The target is the pentacotripeptide-repeat region of a PRORP domain-containing protein from rosids. Its binding site is mostly helical, with a few loop residues, and mixes charged side chains with hydrophobic ones.

Target sequence: MARYKELFEFWIRSLDSNGKPNKPDVDLYNHYLRANLMMGATAGDLLDLVAQMEEFALLLNTASFNLVLKAMHKAKETEAAEKLLQRMELTGNESRPDDESYDLVIDMLFSAYQIDAA

The binder is an antibody Fv, numbered sequentially along each chain, and starts as: VH: QVQLQQSGPRLVRPSQTLSLTCAISGDSISSSNRRWSWIRQSPSRGLEWLGRTFLGSFQKNDYAVSVKSRITVNPDTSRNQFTLQLNSVTPEDTALYYCARDLSTDDEPLTMAFAYWGQGTLVTVSS VL: QSALTQPASVSGSPGQSITISCTGTSSDIGSNNFVNWYQQHPDKAPKVLLYEVTKRPSGVSSRFSGSKSGNTASLTISGLQAEDQADYHCSSAATLYELVFGGGTKLTVL

Modelled complex:
Amino acid sequence: MARYKELFEFWIRSLDSNGKPNKPDVDLYNHYLRANLMMGATAGDLLDLVAQMEEFALLLNTASFNLVLKAMHKAKETEAAEKLLQRMELTGNESRPDDESYDLVIDMLFSAYQIDAA
Amino acid sequence: QVQLQQSGPRLVRPSQTLSLTCAISGDSISSSNRRWSWIRQSPSRGLEWLGRTFLGSFQKNDYAVSVKSRITVNPDTSRNQFTLQLNSVTPEDTALYYCARDLSTDDEPLTMAFAYWGQGTLVTVSS
Amino acid sequence: QSALTQPASVSGSPGQSITISCTGTSSDIGSNNFVNWYQQHPDKAPKVLLYEVTKRPSGVSSRFSGSKSGNTASLTISGLQAEDQADYHCSSAATLYELVFGGGTKLTVL
């Protein structure tokens, strides 16, 4: 986790071969989010990275938020996932929920309901 | 025209909380690619960046390691301002405190330079 | 804290060129694009002169120029004027989450 994060952030701070600042695009950043998730990053860690995407003036998209929803699903953070889905619905545009978004939150709700019913 | 107007007490007793407010005009605290910082200046330490807040889809706060355990920066969208809270102050926290916004524009969204500064508030920590 | 080293003072005569140095590590300066310079007159807030090593914001005189070689960034003021008498500070993004300043340089115009 720390090693590839250090390399990525070093790359951002340095210049490319043409002497221009390196700037990630949304696809590269979403790959970075996915790598963090696979290495055990929490939903909070991913939310910090999503905020960093916005600091770079990158347009967040449904894929970005689905990665956060996956982290919330893994951690069973059902209320947070519902709130994030609602925010995605209110924001709309390129961050509008898709089938995966709803599937993740619905699966969490069924799992939470079964636990409560036990 | 962006203007930052500071307010807050100028004398704080040791162990108390230092609280300052920065009111924003000509811009919005929730504008994208804007980061809102607190910086202080003293003769012994020079300029020190303390921390910042960024309001995007989520609030992101970053704090200097030296004060991370004692600092909170809070945005207030309804009043278009942000605050500094620095807990458990000592005389070493005596300084001229500034709020600042970075230089970022739509064309250069990521900068680490401070283009807009408040007027400064000299805070003395003394018994 | 002051992770960047600047000379405490420099002086020059009107019309001359002077250079103020700012030295750090490879992480702070050498490999870092986020290096900035500020001018501060007495009782005033700092004013940004340069960002990203060489860039001037709108309204800053072309007499102010920046460069970087190795782990040292440099601010050069050409055609020195009395109004240039001020404190000058460098800064860098030590990480994307933390900014540091140099100790400052007092420029005296003789």
């Amino acid at each position: 986790m720390a090693r590839y994060k250090e390399l990525f952030e070093f790359w951002i701070r340095s210049l490319d071969s043409n002497g221009k600042p390196n700037k990630p695009d949304v696809d590269l950043y979403n790959h970075y989010l996915r790598a963090n998730l696979m290495m055990g990053a929490t939903a909070g860690d991913l939310l910090d990275l999503v905020a960093q995407m916005e600091e770079f003036a990158l347009l967040l998209n449904t894929a970005s938020f689905n990665l956060v929803l996956k982290a919330m699903h893994k951690a069973k953070e059902t209320e947070a996932a519902e709130k994030l889905l609602q925010r995605m619905e209110l924001t709309g545009n390129e961050s509008r929920p898709d089938d995966e978004s709803y599937d993740l939150v619905i699966d969490m709700l069924f799992s939470a309901y079964q636990i409560d019913a036990a | 025209q962006v203007q930052l107007q500071q307010s807050g007490p100028r004398l704080v007793r040791p162990s108390q909380t230092l609280s300052l407010t920065c009111a924003i005009s000509g811009d919005s605290i929730s504008s994208s690619n804007r980061r809102w910082s607190w910086i202080r200046q003293s003769p012994s330490r020079g300029l020190e960046w303390l921390g910042r807040t960024f309001l995007g889809s989520f609030q992101k706060n970053d704090y200097a390691v030296s004060v991370k355990s004692r600092i909170t920066v809070n945005p207030d969208t309804s009043r278009n301002q942000f605050t500094l809270q620095l807990n458990s102050v000592t005389p070493e926290d005596t300084a001229l405190y500034y709020c600042a916004r970075d230089l970022s524009t739509d064309d250069e969204p990521l900068t680490m330079a401070f283009a807009y500064w408040g007027q400064g508030t000299l805070v003395t920590v003394s018994s | 804290q002051s992770a960047l080293t600047q000379p405490a003072s420099v002086s020059g005569s009107p019309g001359q060129s002077i250079t103020i140095s700012c030295t750090g590590t490879s992480s702070d300066i050498g490999s870092n694009n986020f290096v900035n310079w500020y001018q501060q007159h007495p009782d005033k807030a700092p004013k940004v002169l340069l960002y990203e090593v060489t860039k001037r914001p709108s309204g800053v005189s072309s007499r102010f120029s920046g460069s970087k070689s190795g782990n040292t960034a440099s601010l050069t003021i050409s055609g020195l004027q009395a109004e240039d008498q001020a404190d000058y500070h460098c800064s860098s993004a030590a990480t994307l989450y933390e900014l540091v300043f140099g100790g400052g340089t007092k420029l005296t115009v003789l």

At the outset, the light chain meets the target between Glu9 and Leu15, while the heavy chain covers the stretch from Leu47 to Ala57 and reaches Phe65, Leu84 and Arg87. Each step compares a mutation with the working design, meaning the best variant so far. All structures and binding effects described here are computed, not measured in a laboratory.

## Step 1: Light F34V

The binder is altered by light F34V, and its predicted grip on the target loosens. Phe34, in CDR-L1, rests against target Arg13, whereas the valine variant cannot be placed reliably. A short, branched side chain probably cannot replace the broad face that a ring offers to arginine. Phe34 stays.

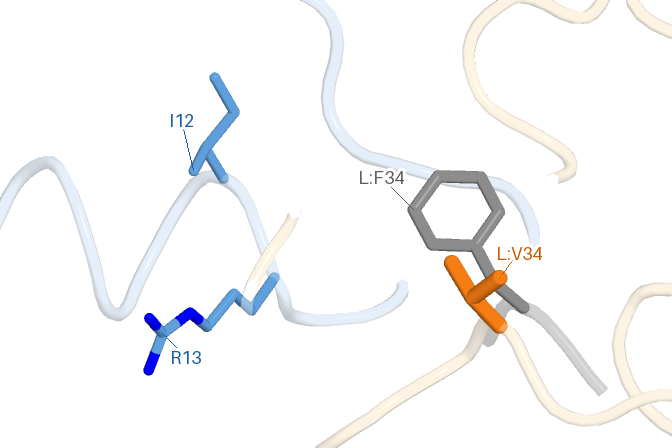
Light F34V, with the old side chain in gray, the new one in orange, and target Ile12 and Arg13 in blue. The close-ups each come from a single predicted structure, whose polar contacts are dashed; the text follows the consensus of the predictions, so the two can differ.

## Step 2: Light L96R

The light L96R mutation is predicted to leave the binder far less able to bind. Leu96, in CDR-L3, lies against target Glu9, Ile12 and Arg13, and arginine yields no dependable pose. Although it might pair with Glu9, its charge is probably unwelcome beside Ile12 and Arg13. Leucine is retained.

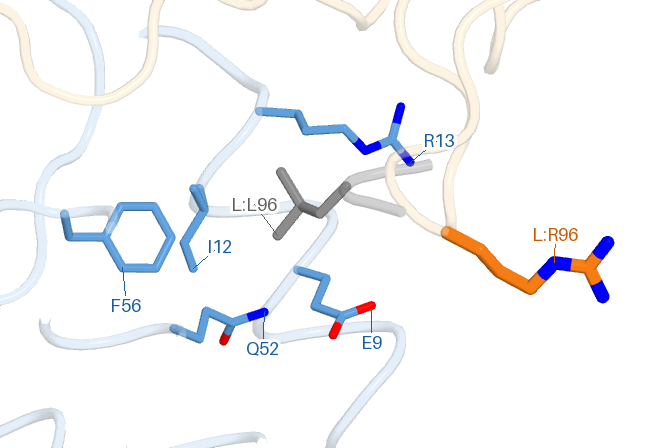
Light L96R laid onto the earlier pose, with target Glu9, Ile12, Arg13, Gln52 and Phe56.

## Step 3: Heavy L110F

Under heavy L110F, interaction with the target is expected to be favoured. Leu110, in CDR-H3, touches target Phe56, and phenylalanine keeps that contact while also reaching Glu55. The larger, flatter side chain plausibly covers this end of the helix more fully. Phe110 enters the working design.

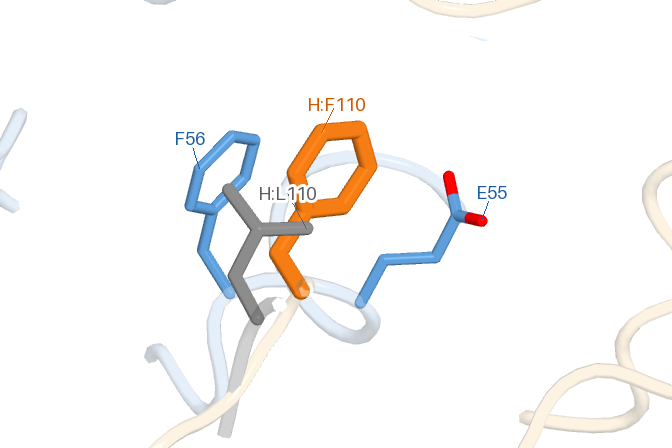
Heavy L110F beside target Glu55 and Phe56.

## Step 4: Heavy F58R

For heavy F58R, we expect much weaker binding than the working design's. Phe58, in CDR-H2, nestles among target Leu47, Val50, Phe65 and Arg87. The variant has no reliable placement, probably because it brings a positive charge to a largely hydrophobic patch that already has an arginine. Phe58 is kept.

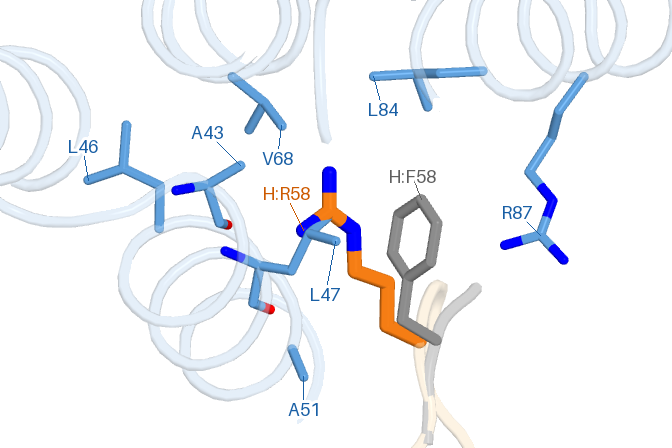
Heavy F58R laid onto the earlier pose, with target residues including Leu47, Ala51, Leu84 and Arg87.

## Step 5: Light L96I

Altering the binder by light L96I keeps its modelled grip about as it was. Isoleucine meets target Glu9, Ile12 and Arg13 just as leucine does, suggesting that hydrophobic bulk matters more here than the exact branching. With no clear gain, the working design keeps Leu96.

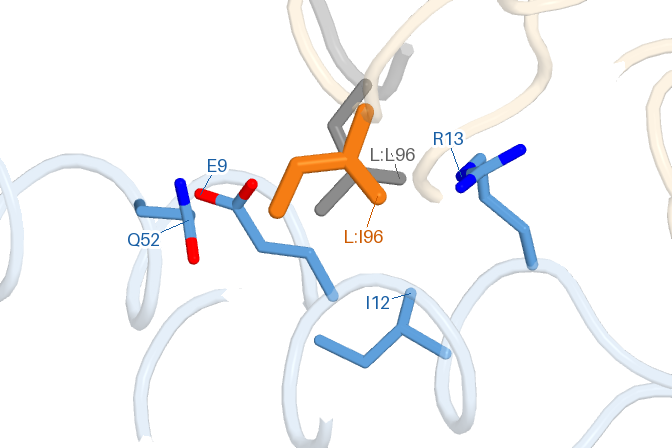
Light L96I with target Glu9, Ile12, Arg13 and Gln52.

## Step 6: Heavy F58N

Heavy F58N is predicted to leave the binder much less able to hold the target. The ring that meets target Leu47, Val50, Phe65 and Arg87 is gone, and no convincing pose emerges. Since neutral asparagine fares badly too, lost hydrophobic packing is a likelier common cause than charge alone. The mutation is dropped.

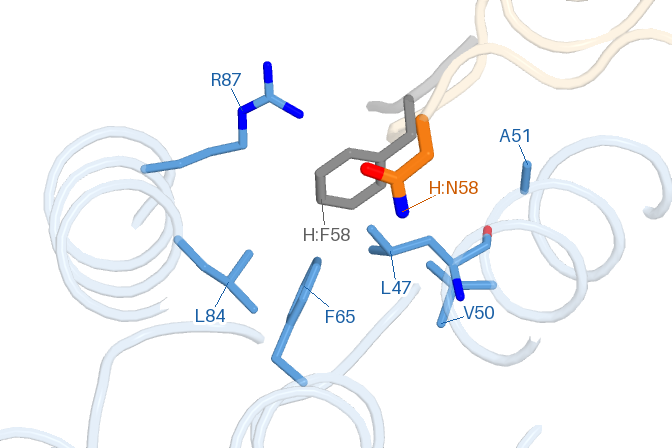
Heavy F58N laid onto the earlier pose, with target residues including Leu47, Val50, Phe65 and Arg87.

## Step 7: Light S27E

Under light S27E, the computed interaction is essentially unaffected. In CDR-L1, glutamate preserves the backbone hydrogen bond to target Arg13 and gains contact with Phe10, but gives up serine's additional bond to Arg13. Light Ser31 also leaves Phe10, and light Ala93 loses its backbone bond to Arg13. Gains and losses seem to cancel, and Ser27 remains.

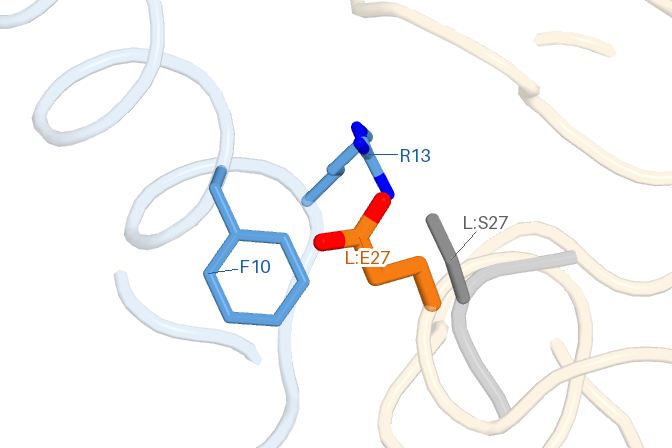
Light S27E beside target Phe10 and Arg13.

## Step 8: Heavy K60H

For heavy K60H, expected binding falls far below that of the working design. Lys60, in CDR-H2, runs along target Asp48, Ala51 and Gln52 and forms a salt bridge with Glu55. Histidine retains only the Asp48 and Ala51 contacts. Shorter and mostly uncharged, it appears ill suited to this acidic surface, so lysine stays.

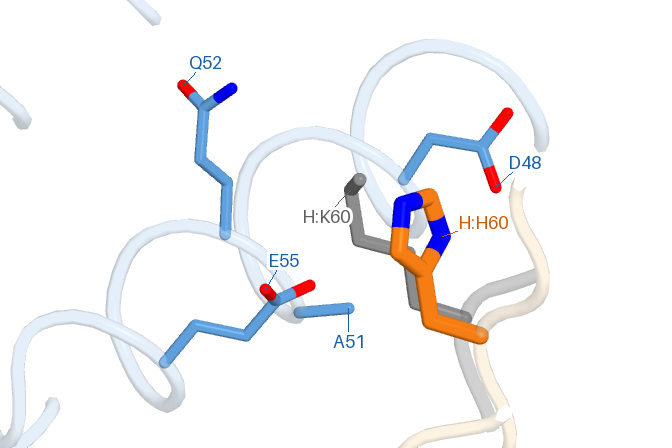
Heavy K60H with target Asp48, Ala51, Gln52 and Glu55.

## Step 9: Light N32H

When the binder is altered by light N32H, its predicted grip loosens sharply. Asn32, in CDR-L1, only grazes target Arg13, yet the histidine variant cannot be positioned with confidence. So slight a contact does not explain so large a loss. Asn32 is retained.

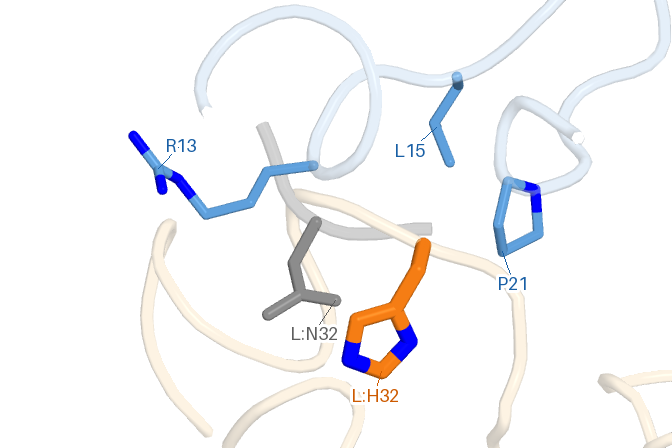
Light N32H near target Arg13, Leu15 and Pro21.

## Step 10: Light Y97D

Light Y97D is predicted to leave the binder better able to bind. Tyr97, in CDR-L3, leans on target Glu9 and hydrogen-bonds to it. Aspartate gives up these contacts and sets a negative charge near Glu9, which in itself looks unfavourable. However, light Leu96 gains a backbone hydrogen bond to Glu9, so the loop may settle better without the ring. Asp97 is carried forward.

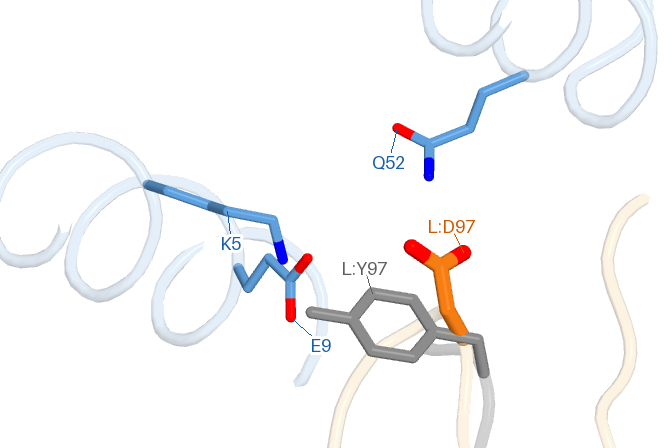
Light Y97D with target Lys5, Glu9 and Gln52.

## Step 11: Light T95M

Under light T95M, the modelled interaction is favoured. Thr95, in CDR-L3, scarcely reaches target Glu9, whereas methionine extends along Lys5, Glu6 and Glu9. Charged residues have nonpolar stems, and the flexible methionine probably gains by lying across them. Although heavy Phe110 loses a backbone-to-backbone hydrogen bond with target Glu55, Met95 joins the working design.

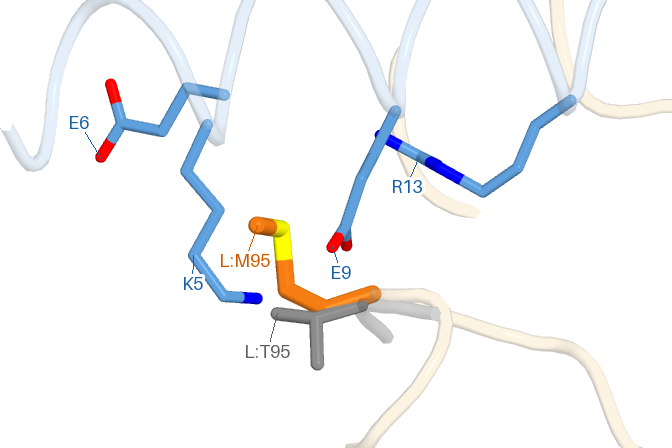
Light T95M with target Lys5, Glu6, Glu9 and Arg13.

## Step 12: Light M95E

For light M95E, we expect weaker binding than the working design's. Packing along target Lys5, Glu6 and Glu9 gives way to a like charge near Glu9. Light Leu96 also loses its backbone bond to Glu9, and light Asp97 loses a salt bridge it makes with Lys5 in the working design. Repulsion may be displacing the loop, and Met95 stays.

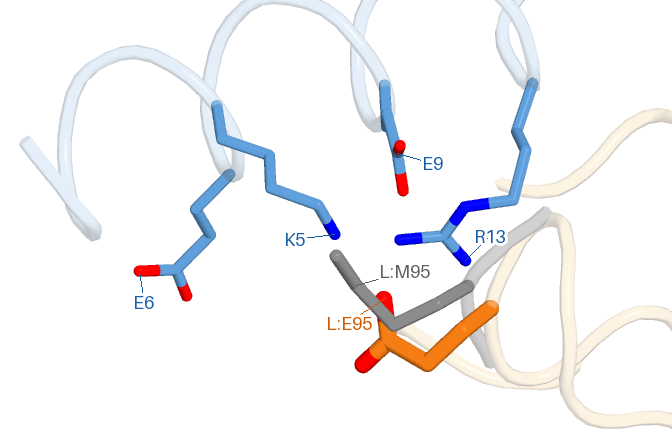
Light M95E beside target Lys5, Glu6, Glu9 and Arg13.

## Step 13: Light D97Y

The binder is altered by light D97Y, and its computed grip loosens greatly. Aspartate's salt bridge with target Lys5 disappears, and the restored tyrosine finds no lasting contact. Light Met95 parts from target Lys5 and Glu6, and light Phe34 from Ile12. A salt bridge from heavy Arg52 to target Glu55 and a hydrogen bond from light Ser27 to Arg13 return, but do not compensate. Light positions 95 and 97 thus appear to cooperate, and Asp97 is kept.

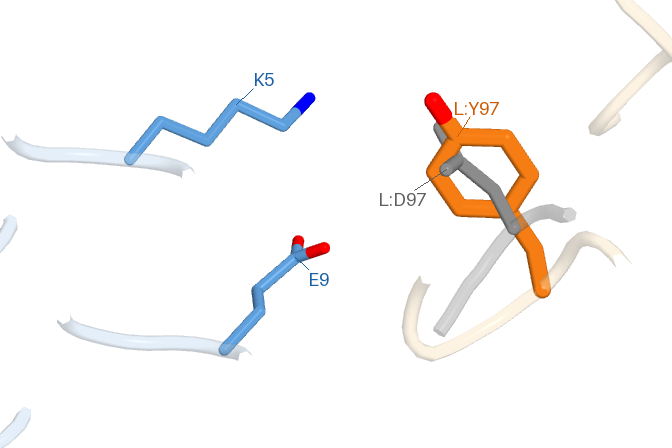
Light D97Y near target Lys5 and Glu9.

## Step 14: Heavy R35Q

Heavy R35Q is expected to leave the binder far less able to bind. Arg35, in CDR-H1, lies against target Glu55 and forms a salt bridge with it. Glutamine offers only a hydrogen bond, and light Ala94 also loses its backbone bond to target Arg13. A neutral partner seems a poor substitute for a positive one, so arginine remains.

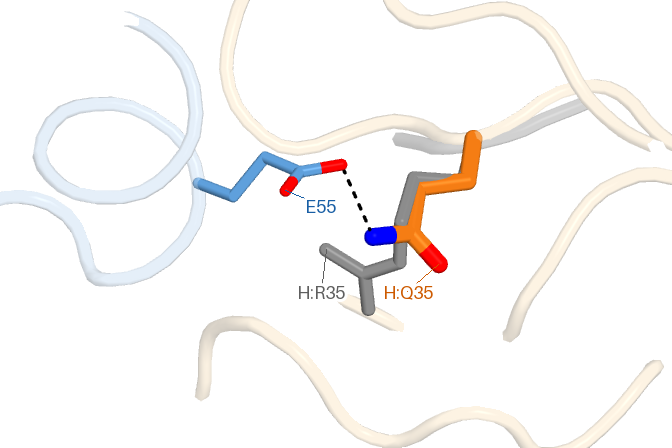
Heavy R35Q beside target Glu55.

## Step 15: Heavy F54M

Under heavy F54M, interaction is predicted to be strongly disfavoured. Both side chains at this CDR-H2 position touch target Glu54 and Glu55, so the direct contacts do not explain the loss. Heavy Arg35, however, loses its packing against Glu55, and heavy Lys60 its packing against Asp48. The rigid ring may brace these neighbours, and it is retained.

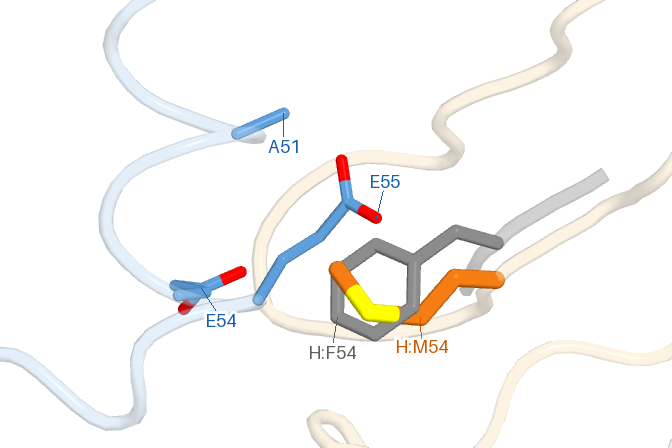
Heavy F54M with target Ala51, Glu54 and Glu55.

## Step 16: Light A94T

For light A94T, we expect binding roughly on par with the working design's. Alanine and threonine at this CDR-L3 position both make a backbone hydrogen bond to target Arg13, a contact that presumably depends little on which of them is present. Ala94 stays.

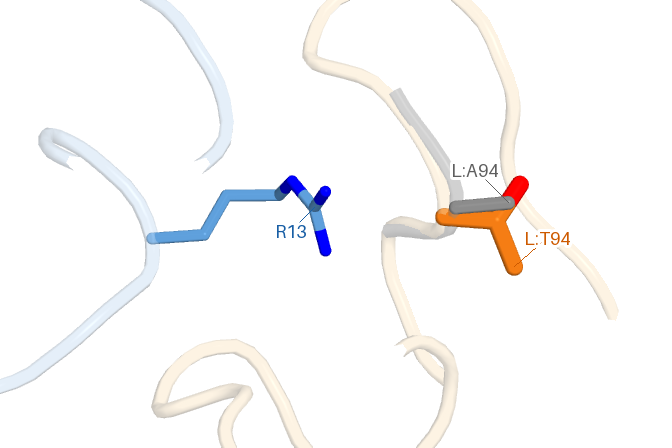
Light A94T beside target Arg13.

## Step 17: Heavy F110K

Altering the binder by heavy F110K severely loosens its predicted grip. Phe110 covers target Glu55 and Phe56, while the lysine variant has no trustworthy pose despite the acidic residue nearby. With phenylalanine ahead of leucine and lysine faring poorly, the position seems to need broad hydrophobic contact. Phe110 is kept.

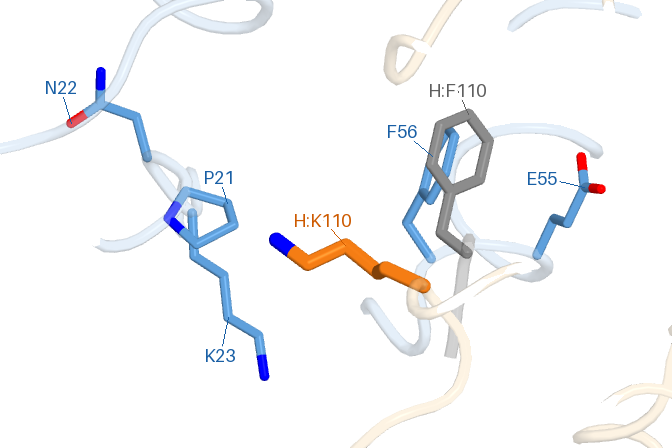
Heavy F110K with target Pro21, Asn22, Lys23, Glu55 and Phe56.

## The resulting design

The best design of the series carries heavy L110F and light T95M+Y97D. It is predicted to bind far better than the start, and its interface is modelled with confidence.

Its sequence is: VH: QVQLQQSGPRLVRPSQTLSLTCAISGDSISSSNRRWSWIRQSPSRGLEWLGRTFLGSFQKNDYAVSVKSRITVNPDTSRNQFTLQLNSVTPEDTALYYCARDLSTDDEPFTMAFAYWGQGTLVTVSS VL: QSALTQPASVSGSPGQSITISCTGTSSDIGSNNFVNWYQQHPDKAPKVLLYEVTKRPSGVSSRFSGSKSGNTASLTISGLQAEDQADYHCSSAAMLDELVFGGGTKLTVL

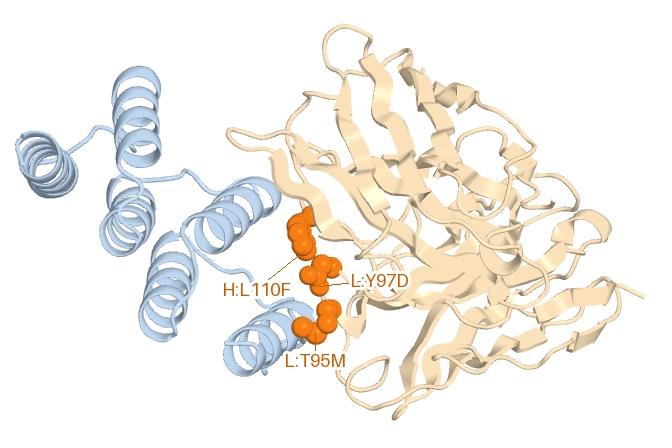
The whole final complex, with the target in pale blue, the binder in pale orange, and side chains that differ from the start as orange spheres.

On the heavy chain, the predictions favour aromatic packing alongside positive charge. Phe58 suits the target's hydrophobic patch at Leu47, Val50 and Phe65, while Phe54 and Phe110 cover the helix from Glu54 to Phe56. Heavy Arg35 supplies a salt bridge to target Glu55. The long, basic heavy Lys60 is preferred to histidine along target Asp48, Ala51 and Gln52, although its own salt bridge is absent from the final model.

On the light chain, they favour an aromatic Phe34 and an aliphatic leucine or isoleucine at 96 against target Ile12 and Arg13, with Asn32 left in place. Light Met95 suits the stems of target Lys5, Glu6 and Glu9, supported by a small, acidic Asp97 that pairs with Lys5. Light positions 27 and 94, which bond to Arg13 through the backbone, tolerate the substitutions tried.

The changes to avoid, by these predictions, are replacing the interface phenylalanines with smaller or more flexible side chains, removing the positive charges at heavy 35 and 60, and introducing histidine at light 32. Charge is also disfavoured at the packing positions heavy 58 and 110 and light 95 and 96, even where an oppositely charged target residue lies nearby.